Researcher: How does a binder grip a surface where exposed hydrophobic side chains, many on loops, lie beside positive charges? That is the problem posed by this polymerase beta nucleotidyltransferase domain-containing protein from Betaproteobacteria.

The target is: MIDDGLFDAIKRLREWAQARPHVRRLWVYGSRLKGVQRTDSDIDIAMEIDPVGNDETARDSWGCHRTEWETEMTALVPYEVHLQDYDLTNPTSRVVTYIGCCAALVYQRDDVAGG

The starting 94-residue minibinder is: GLYALFQKFLKAMRDGNYSEAIETLDEIIEEIEESPMSEEDKSEVIYLLRKMKSNADKIKNMPQDEENEREIFALKIKIHDNYEDAIQIVQAAQ

This is the structural model for those sequences.
């Protein structure tokens, strides 16, 4: 069952991502999307990024900004956002397997195509 | 290698490229058949991969519209469950 709050949250998170040039893609995944868990307190979000500004790697950017981004997103939605970095290089990672199989794409930047 | 094919499969599924996902599952099955895994492990993994292929094929043949979203997602959940089971067997055999 799709929650009305989830629909609105997706819309707000899309707007958050659109304002930030480093965000390549954003997904909702996990038990809330599957409808098997009815805790209205949490939402699982995966994000793929370019390095922010002059950062050398995406990993550096995540180290510097993860908490800030998670806090900003949580302020926009009626759920606590659990934010995860997405990196396709590990096909055994839970985030990667969820995004590959059963997630909802919230946002994709216009210059990101199949990759 | 075998994990590169799993990566390719997950990318294809993420992107809605179901024909490529199905072809990649066939490649994975071939690699499993040629691997040094026990015959019991091979048989179990191949069974799971074939279920994933069947469900991906169902998705491929469905209109990608609002009316079918719920059924498509249910099929994706089944694929995910089979993937998790298969990768556990493969990892344990390494």
């Amino acid at each position: 069952m799709i929650d009305d709050g989830l629909f609105d949250a997706i819309k707000r998170l899309r707007e958050w991502a659109q304002a930030r040039p480093h965000v390549r893609r954003l997904w909702v995944y996990g038990s809330r999307l599957k409808g098997v868990q009815r805790t209205d307190s949490d939402i699982d979000i995966a994000m793929e990024i370019d390095p922010v500004g002059n950062d050398e790697t995406a990993r550096d950017s995540w180290g510097c900004h993860r908490t800030e981004w998670e806090t900003e997103m949580t302020a926009l939605v009626p759920y606590e956002v659990h934010l995860q970095d997405y990196d396709l290089t590990n096909p055994t990672s839970r985030v990667v397997t969820y995004i590959g199989c059963c997630a909802a794409l919230v946002y994709q930047r216009d210059d990101v195509a199949g990759g | 290698g075998l994990y590169a094919l799993f990566q390719k499969f997950l990318k294809a599924m993420r992107d809605g490229n179901y024909s490529e996902a199905i072809e990649t599952l066939d490649e994975i099955i071939e690699e499993i058949e040629e691997s040094p895994m026990s015959e019991e492990d091979k048989s179990e993994v191949i069974y799971l991969l074939r279920k994933m292929k069947s469900n991906a094929d169902k998705i491929k043949n469905m209109p990608q519209d609002e009316e079918n979203e719920r059924e498509i997602f249910a099929l994706k959940i089944k694929i995910h469950d089979n993937y998790e089971d298969a990768i556990q067997i493969v990892q344990a055999a390494q």

Modeller: Binder helix 1 lies against target Leu88, Pro91 and Trp27, while helix 4 reaches from target Leu33 past Cys102 to Thr92. All structures and outcomes here are computed, not measured, and real binding may differ.

Researcher: Binder Ile79 only grazes target Cys101. What does methionine in place of Ile79 do to binding?

Modeller: It greatly impairs predicted binding. No reliable pose emerges, so contacts cannot explain the loss. Perhaps the branched isoleucine supports the binder's own packing.

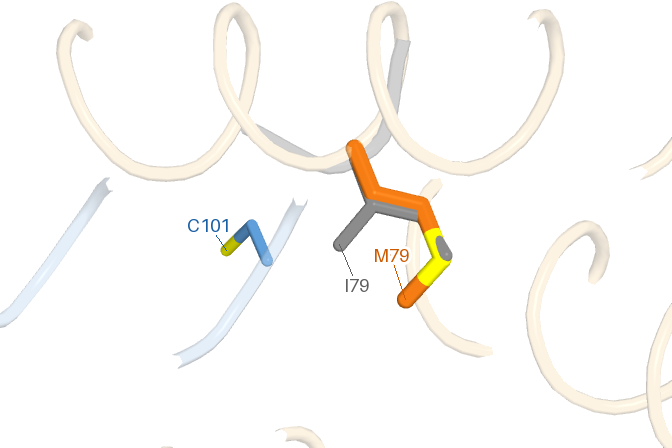
Methionine in place of Ile79, overlaid on the earlier pose near target Cys101, with the old side chain gray, the new orange and target residues blue. Each close-up shows one of several predicted models, with close polar atoms joined by dashes; the text counts only contacts that most of the models share.

Researcher: Binder Glu69 has no consistent partner on the target. Does binding survive phenylalanine in place of Glu69 intact?

Modeller: No, it is predicted to weaken, and the starting design remains the current lead. The mutant's placement is uncertain, leaving the cause unclear.

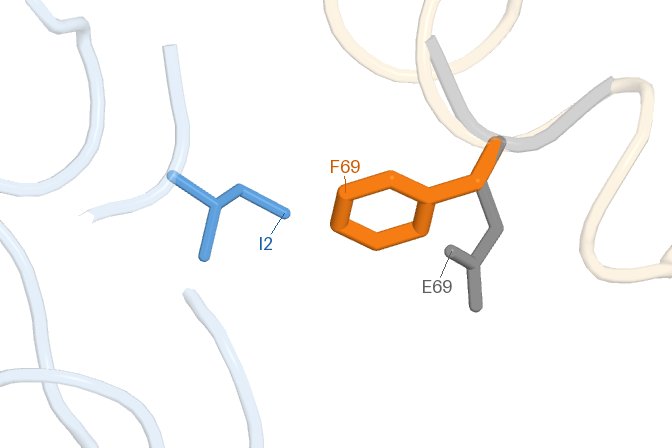
Phenylalanine in place of Glu69, overlaid on the earlier pose near target Ile2.

Researcher: Take tyrosine in place of Gln7, histidine in place of Lys11 and tryptophan in place of Tyr83. Gln7 and Tyr83 hydrogen-bond to the target backbone at Leu88 and Pro91 respectively, and Lys11 touches target Leu88 and Gly115. Does this mutant bind less well than the current lead?

Modeller: Yes, less well in the prediction, with no dependable pose. Bulkier rings may disrupt those backbone bonds, but no single mutation can be blamed.

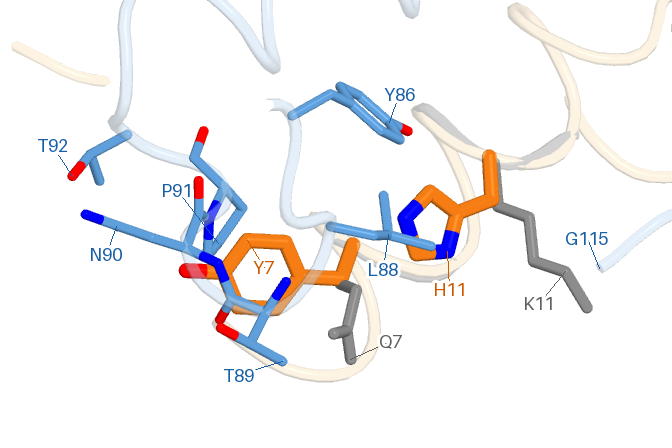
Tyrosine in place of Gln7 and histidine in place of Lys11, overlaid on the earlier pose near target Leu88, Pro91 and Gly115.

Researcher: What about arginine in place of Met13, threonine in place of Val45 and methionine in place of Phe73? Met13 brushes target Gly100, Val45 in helix 3 makes no lasting contact, and Phe73 rests on target Leu33 and Cys102.

Modeller: Together they severely impair modelled binding, and the complex is unresolved. Making hydrophobic positions polar could disturb the helical bundle, though the effects are entangled.

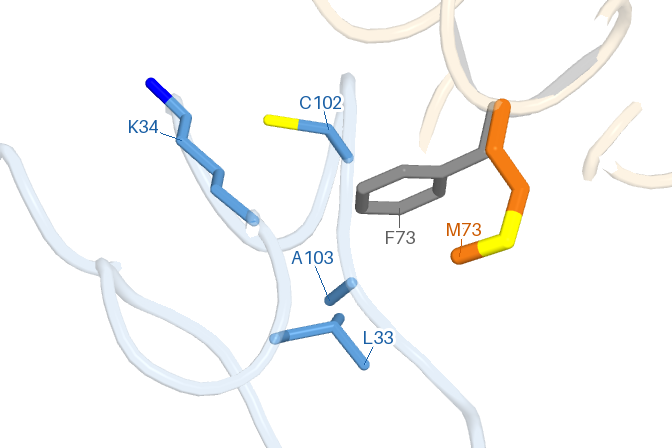
Methionine in place of Phe73, overlaid on the earlier pose near target Leu33 and Cys102.

Researcher: Does binding survive phenylalanine in place of Glu69, lysine in place of Arg70 and alanine in place of Ile77? Of the old residues, only Ile77 has a steady partner, target Lys34.

Modeller: Yes, and it is predicted to improve greatly, making this the current lead. Phe69 lies against target Ile2 and Leu33, Lys70 skims target Met1, and Ala77 still meets Lys34. Binder Phe73 gains target Ala103 and Ala104, although binder His80 and Glu84 lose their hydrogen bonds to target Thr97. Since Phe69 alone is unfavorable, context matters: perhaps the smaller alanine lets helix 4 settle so that the ring reaches the hydrophobic patch.

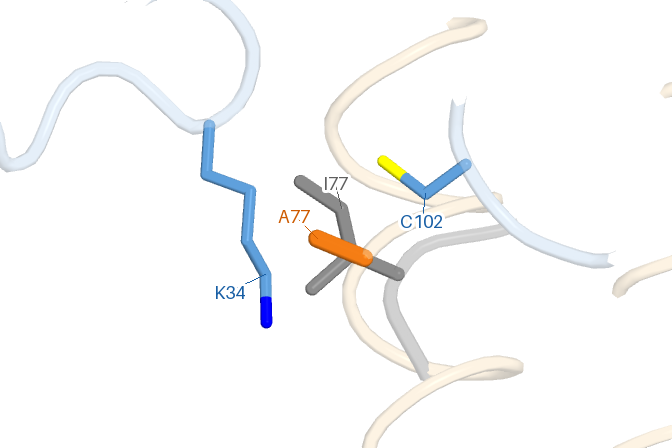
Alanine in place of Ile77, with target Lys34 and Cys102.

Researcher: Consider methionine in place of both Leu10 and Phe73. Leu10 sits against target Pro91, Val96, Thr97 and Gly100, and Phe73 covers target Leu33 and Cys102 through Ala104. Does this mutant bind less well?

Modeller: Yes, its computed binding is weaker. Met10 gains target Cys101 but leaves Pro91, Met73 touches target Ile2 and Leu33, and binder Arg14 loses its backbone hydrogen bond to Gly100. Branched leucine may seat helix 1 better, though that mutation is not isolated.

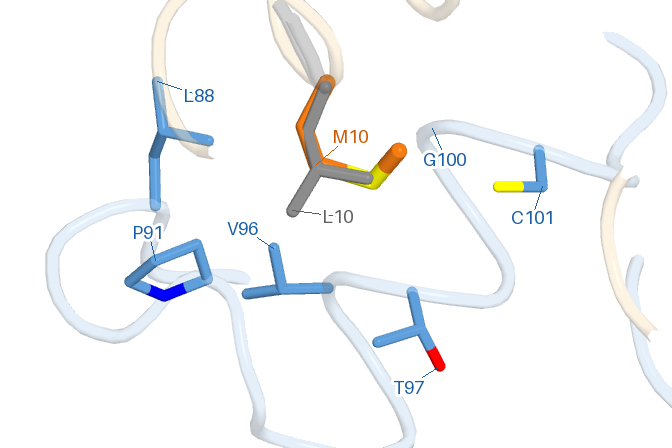
Methionine in place of Leu10, with target Pro91, Val96, Thr97, Gly100 and Cys101.

Researcher: And methionine in place of Phe73 with valine in place of Gln91? The ring has those same partners, and Gln91 leans on target Thr92.

Modeller: That improves predicted binding, and both mutations carry forward. Met73 keeps Leu33, Val91 hardly reaches Thr92, and binder Phe69 and His80 pick up target Ala104 and Cys102 respectively. Neighbors thus seem to cover the surface the ring vacates. The previous mutant also has Met73, so the difference lies in keeping Leu10, adding Val91, or both.

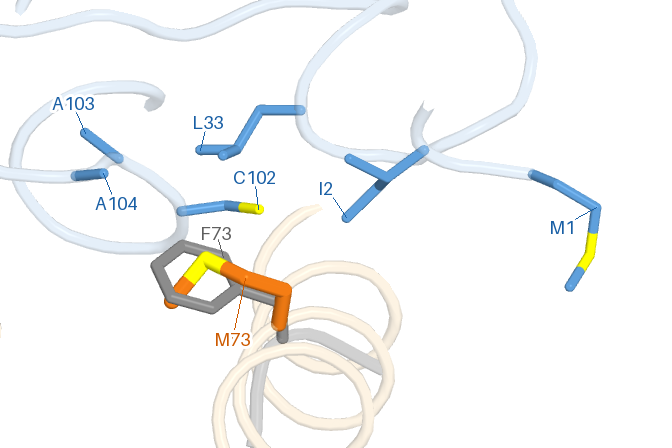
Methionine in place of Phe73, with target Leu33, Cys102 and Ala104.

Researcher: Binder Met13 just brushes target Gly100 and Cys101. Does binding survive arginine in place of Met13 on its own?

Modeller: No, it is expected to weaken sharply, and no trustworthy pose appears. The position may be too enclosed for a charge, since stripping water from arginine is costly.

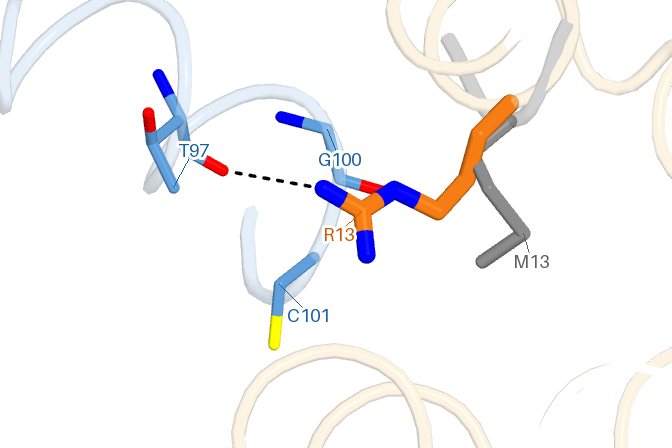
Arginine in place of Met13, with target Thr97, Gly100 and Cys101.

Researcher: Binder Gln7 now touches target Pro91, and binder Lys76 lies along target Cys102. With tyrosine in place of Gln7 and tryptophan in place of Lys76, does the mutant bind less well?

Modeller: Yes, far less well by prediction, with no settled arrangement. Either ring could crowd the target's loops. Both mutants carrying Tyr7 lose ground, but neither isolates it.

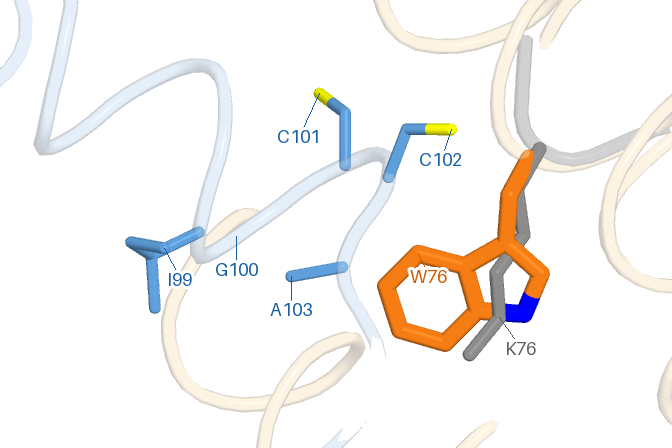
Tryptophan in place of Lys76, overlaid on the earlier pose near target Cys101, Cys102 and Ala103.

Researcher: Binder Arg14 contacts target Trp27 and Ile99 and hydrogen-bonds to Tyr86 and the Gly100 backbone, but sits near the target's positive Arg25. How does aspartate in place of Arg14 affect binding?

Modeller: It badly impairs predicted binding, leaving no credible pose. Although the opposite charge looks attractive, aspartate is probably too short to replace arginine's packing and its bond to Tyr86.

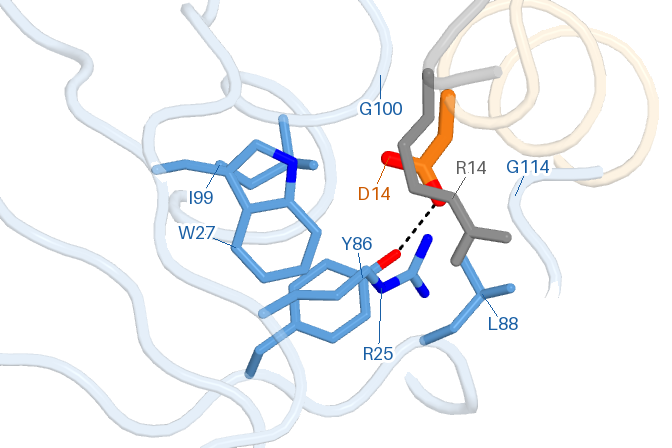
Aspartate in place of Arg14, with target Arg25, Trp27, Tyr86 and Ile99.

Researcher: Binder Asp15 makes only glancing contact with target Arg25 and Gly114. Does binding survive phenylalanine in place of Asp15?

Modeller: No, modelled binding falls steeply. The ring does rest on target Arg25, Trp27 and Leu88, and binder Lys70 gains a salt bridge to target Asp4, so the contacts do not explain it. Possibly the aspartate helps offset nearby positive charges.

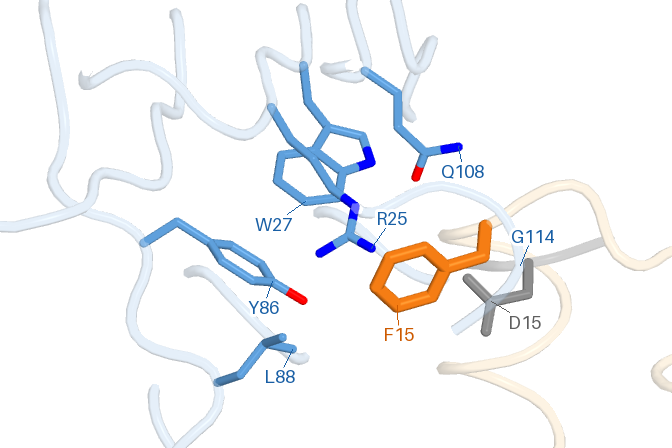
Phenylalanine in place of Asp15, with target Arg25, Trp27 and Leu88.

Researcher: Take methionine in place of Arg14, phenylalanine in place of His80 and leucine in place of Asp81. Arg14 bonds to target Tyr86, while His80 hydrogen-bonds to target Lys34 and Asp81 forms a salt bridge with it. Is binding weaker than the current lead's?

Modeller: Yes, it is computed to be much weaker. Met14 still meets target Trp27 and Tyr86, and Phe80 target Tyr98, but Leu81 finds no partner and those polar side-chain links vanish. Hydrophobic contact apparently cannot replace them, though which matters most is unknown.

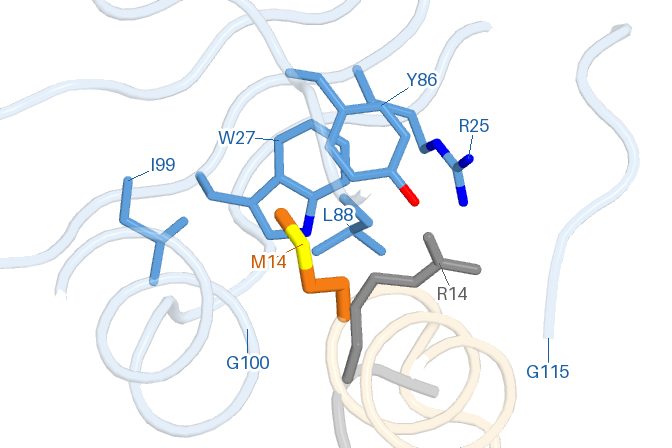
Methionine in place of Arg14, with target Trp27, Tyr86, Leu88 and Ile99.

Researcher: What about phenylalanine in place of Leu10, with leucine in place of both Arg14 and Ala77? Leu10 touches target Pro91, Thr97 and Gly100, Arg14 target Trp27 and Tyr86, and Ala77 target Lys34.

Modeller: Predicted binding suffers heavily, and the binder cannot be placed with confidence. Extra bulk at positions 10 and 77 may hold the helices off the target, and a leucine side chain cannot hydrogen-bond to Tyr86.

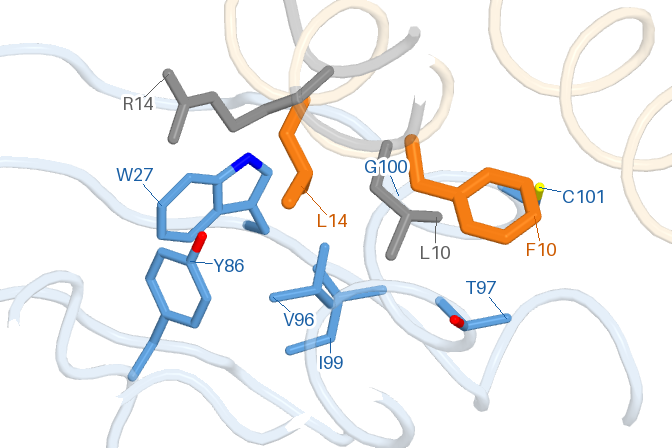
Leucine in place of Arg14 and phenylalanine in place of Leu10, with target Trp27, Tyr86, Thr97 and Gly100.

Researcher: Binder Phe69 nestles among target Phe7, Leu33 and Ala104, and binder Lys70 touches target Ile2. Does binding survive tyrosine in place of Phe69 with arginine in place of Lys70?

Modeller: No, it is predicted to weaken. Tyr69 trades that patch for Ile2, and Arg70 shifts to target Met1. The added hydroxyl may be unwelcome in nonpolar surroundings, although arginine could contribute.

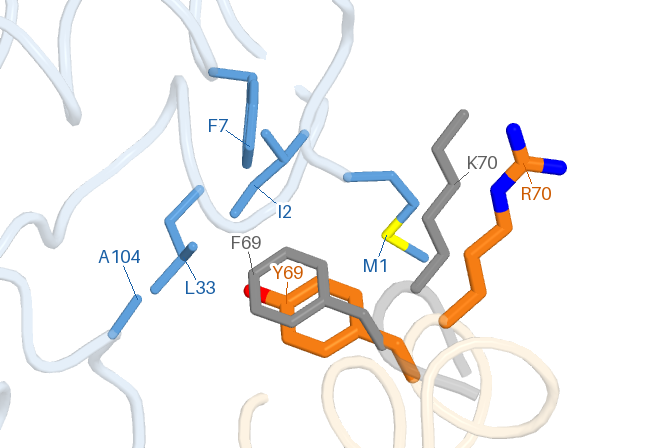
Tyrosine in place of Phe69 and arginine in place of Lys70, with target Met1, Ile2, Phe7, Leu33 and Ala104.

Researcher: With leucine in place of Gln7, whose partner is target Pro91, does the mutant bind less well?

Modeller: No, it is expected to bind better, and becomes the current lead. Leu7 lies along target Leu88, Thr89, Asn90 and Pro91. Glutamine's original backbone hydrogen bond is already gone, so a compact hydrophobic side chain probably adds coverage at little cost.

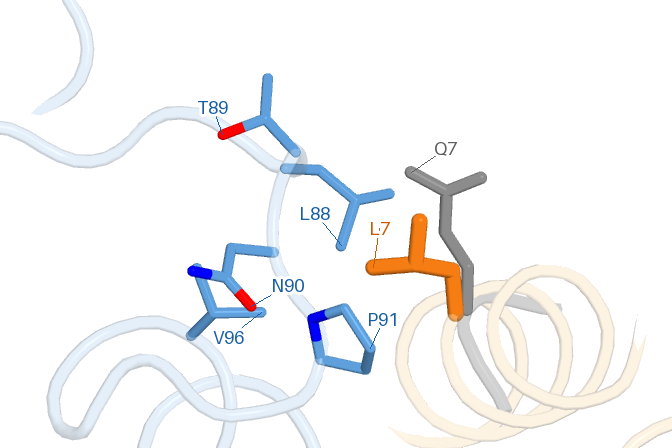
Leucine in place of Gln7, with target Leu88, Thr89, Asn90 and Pro91.

Researcher: And tyrosine in place of Phe69 with lysine in place of His80? Phe69 occupies the patch around target Leu33, while His80 bonds to target Lys34 and touches Tyr98, Cys101 and Cys102.

Modeller: That strongly impairs computed binding. Tyr69 again leaves the patch, now for target Met1. Lys80 keeps the packing but loses the hydrogen bond, and binder Phe6 and Leu10 let go of target Pro91. Repulsion from Lys34 may compound the hydroxyl's cost.

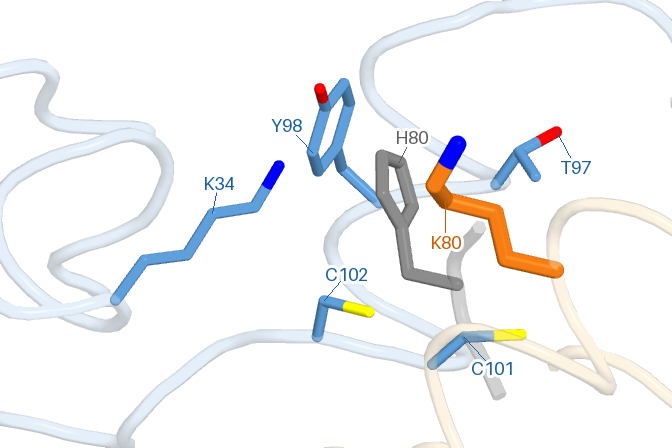
Lysine in place of His80, with target Lys34, Tyr98, Cys101 and Cys102.

Researcher: Which design comes out best overall?

Modeller: The one carrying Leu7, Phe69, Lys70, Met73, Ala77 and Val91. It has a confidently modelled interface and is predicted to bind far better than the start.

Its sequence is: GLYALFLKFLKAMRDGNYSEAIETLDEIIEEIEESPMSEEDKSEVIYLLRKMKSNADKIKNMPQDEENFKEIMALKAKIHDNYEDAIQIVVAAQ

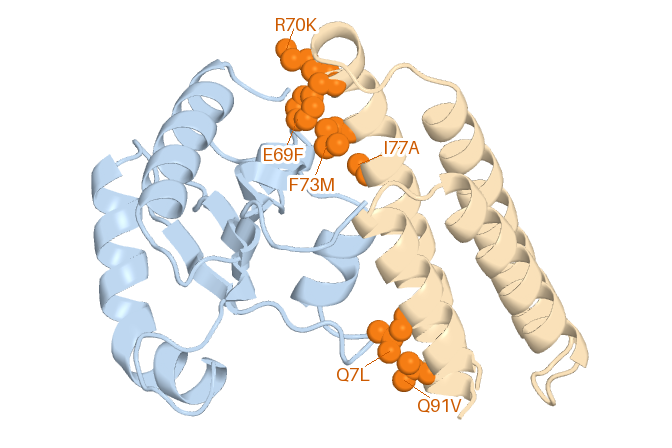
The final complex, with the target pale blue, the binder pale orange and side chains that differ from the start as orange spheres.

Researcher: So what does this target want from a binder?

Modeller: On helix 1, the predictions favor leucines at positions 7 and 10 against the target's Pro91 loop, and arginine at 14, long enough to lie on target Trp27 and bond to Tyr86. On helix 4, they favor phenylalanine at 69 by target Phe7 and Leu33, in combination with lysine at 70 and a small alanine at 77. Methionine suits 73 when paired with valine at 91. Binder His80 and Asp81 give target Lys34 polar partners, and binder Tyr83 bonds to the Pro91 backbone.

They disfavor arginine at 13, aspartate at 14, phenylalanine at 15 and methionine at 79. Less certainly, because the mutations come in groups, they discourage rings at 7, 10 and 76, tyrosine at 69 and replacing His80. Overall, they favor fitted hydrophobic side chains that leave the polar links to target Tyr86 and Lys34 in place.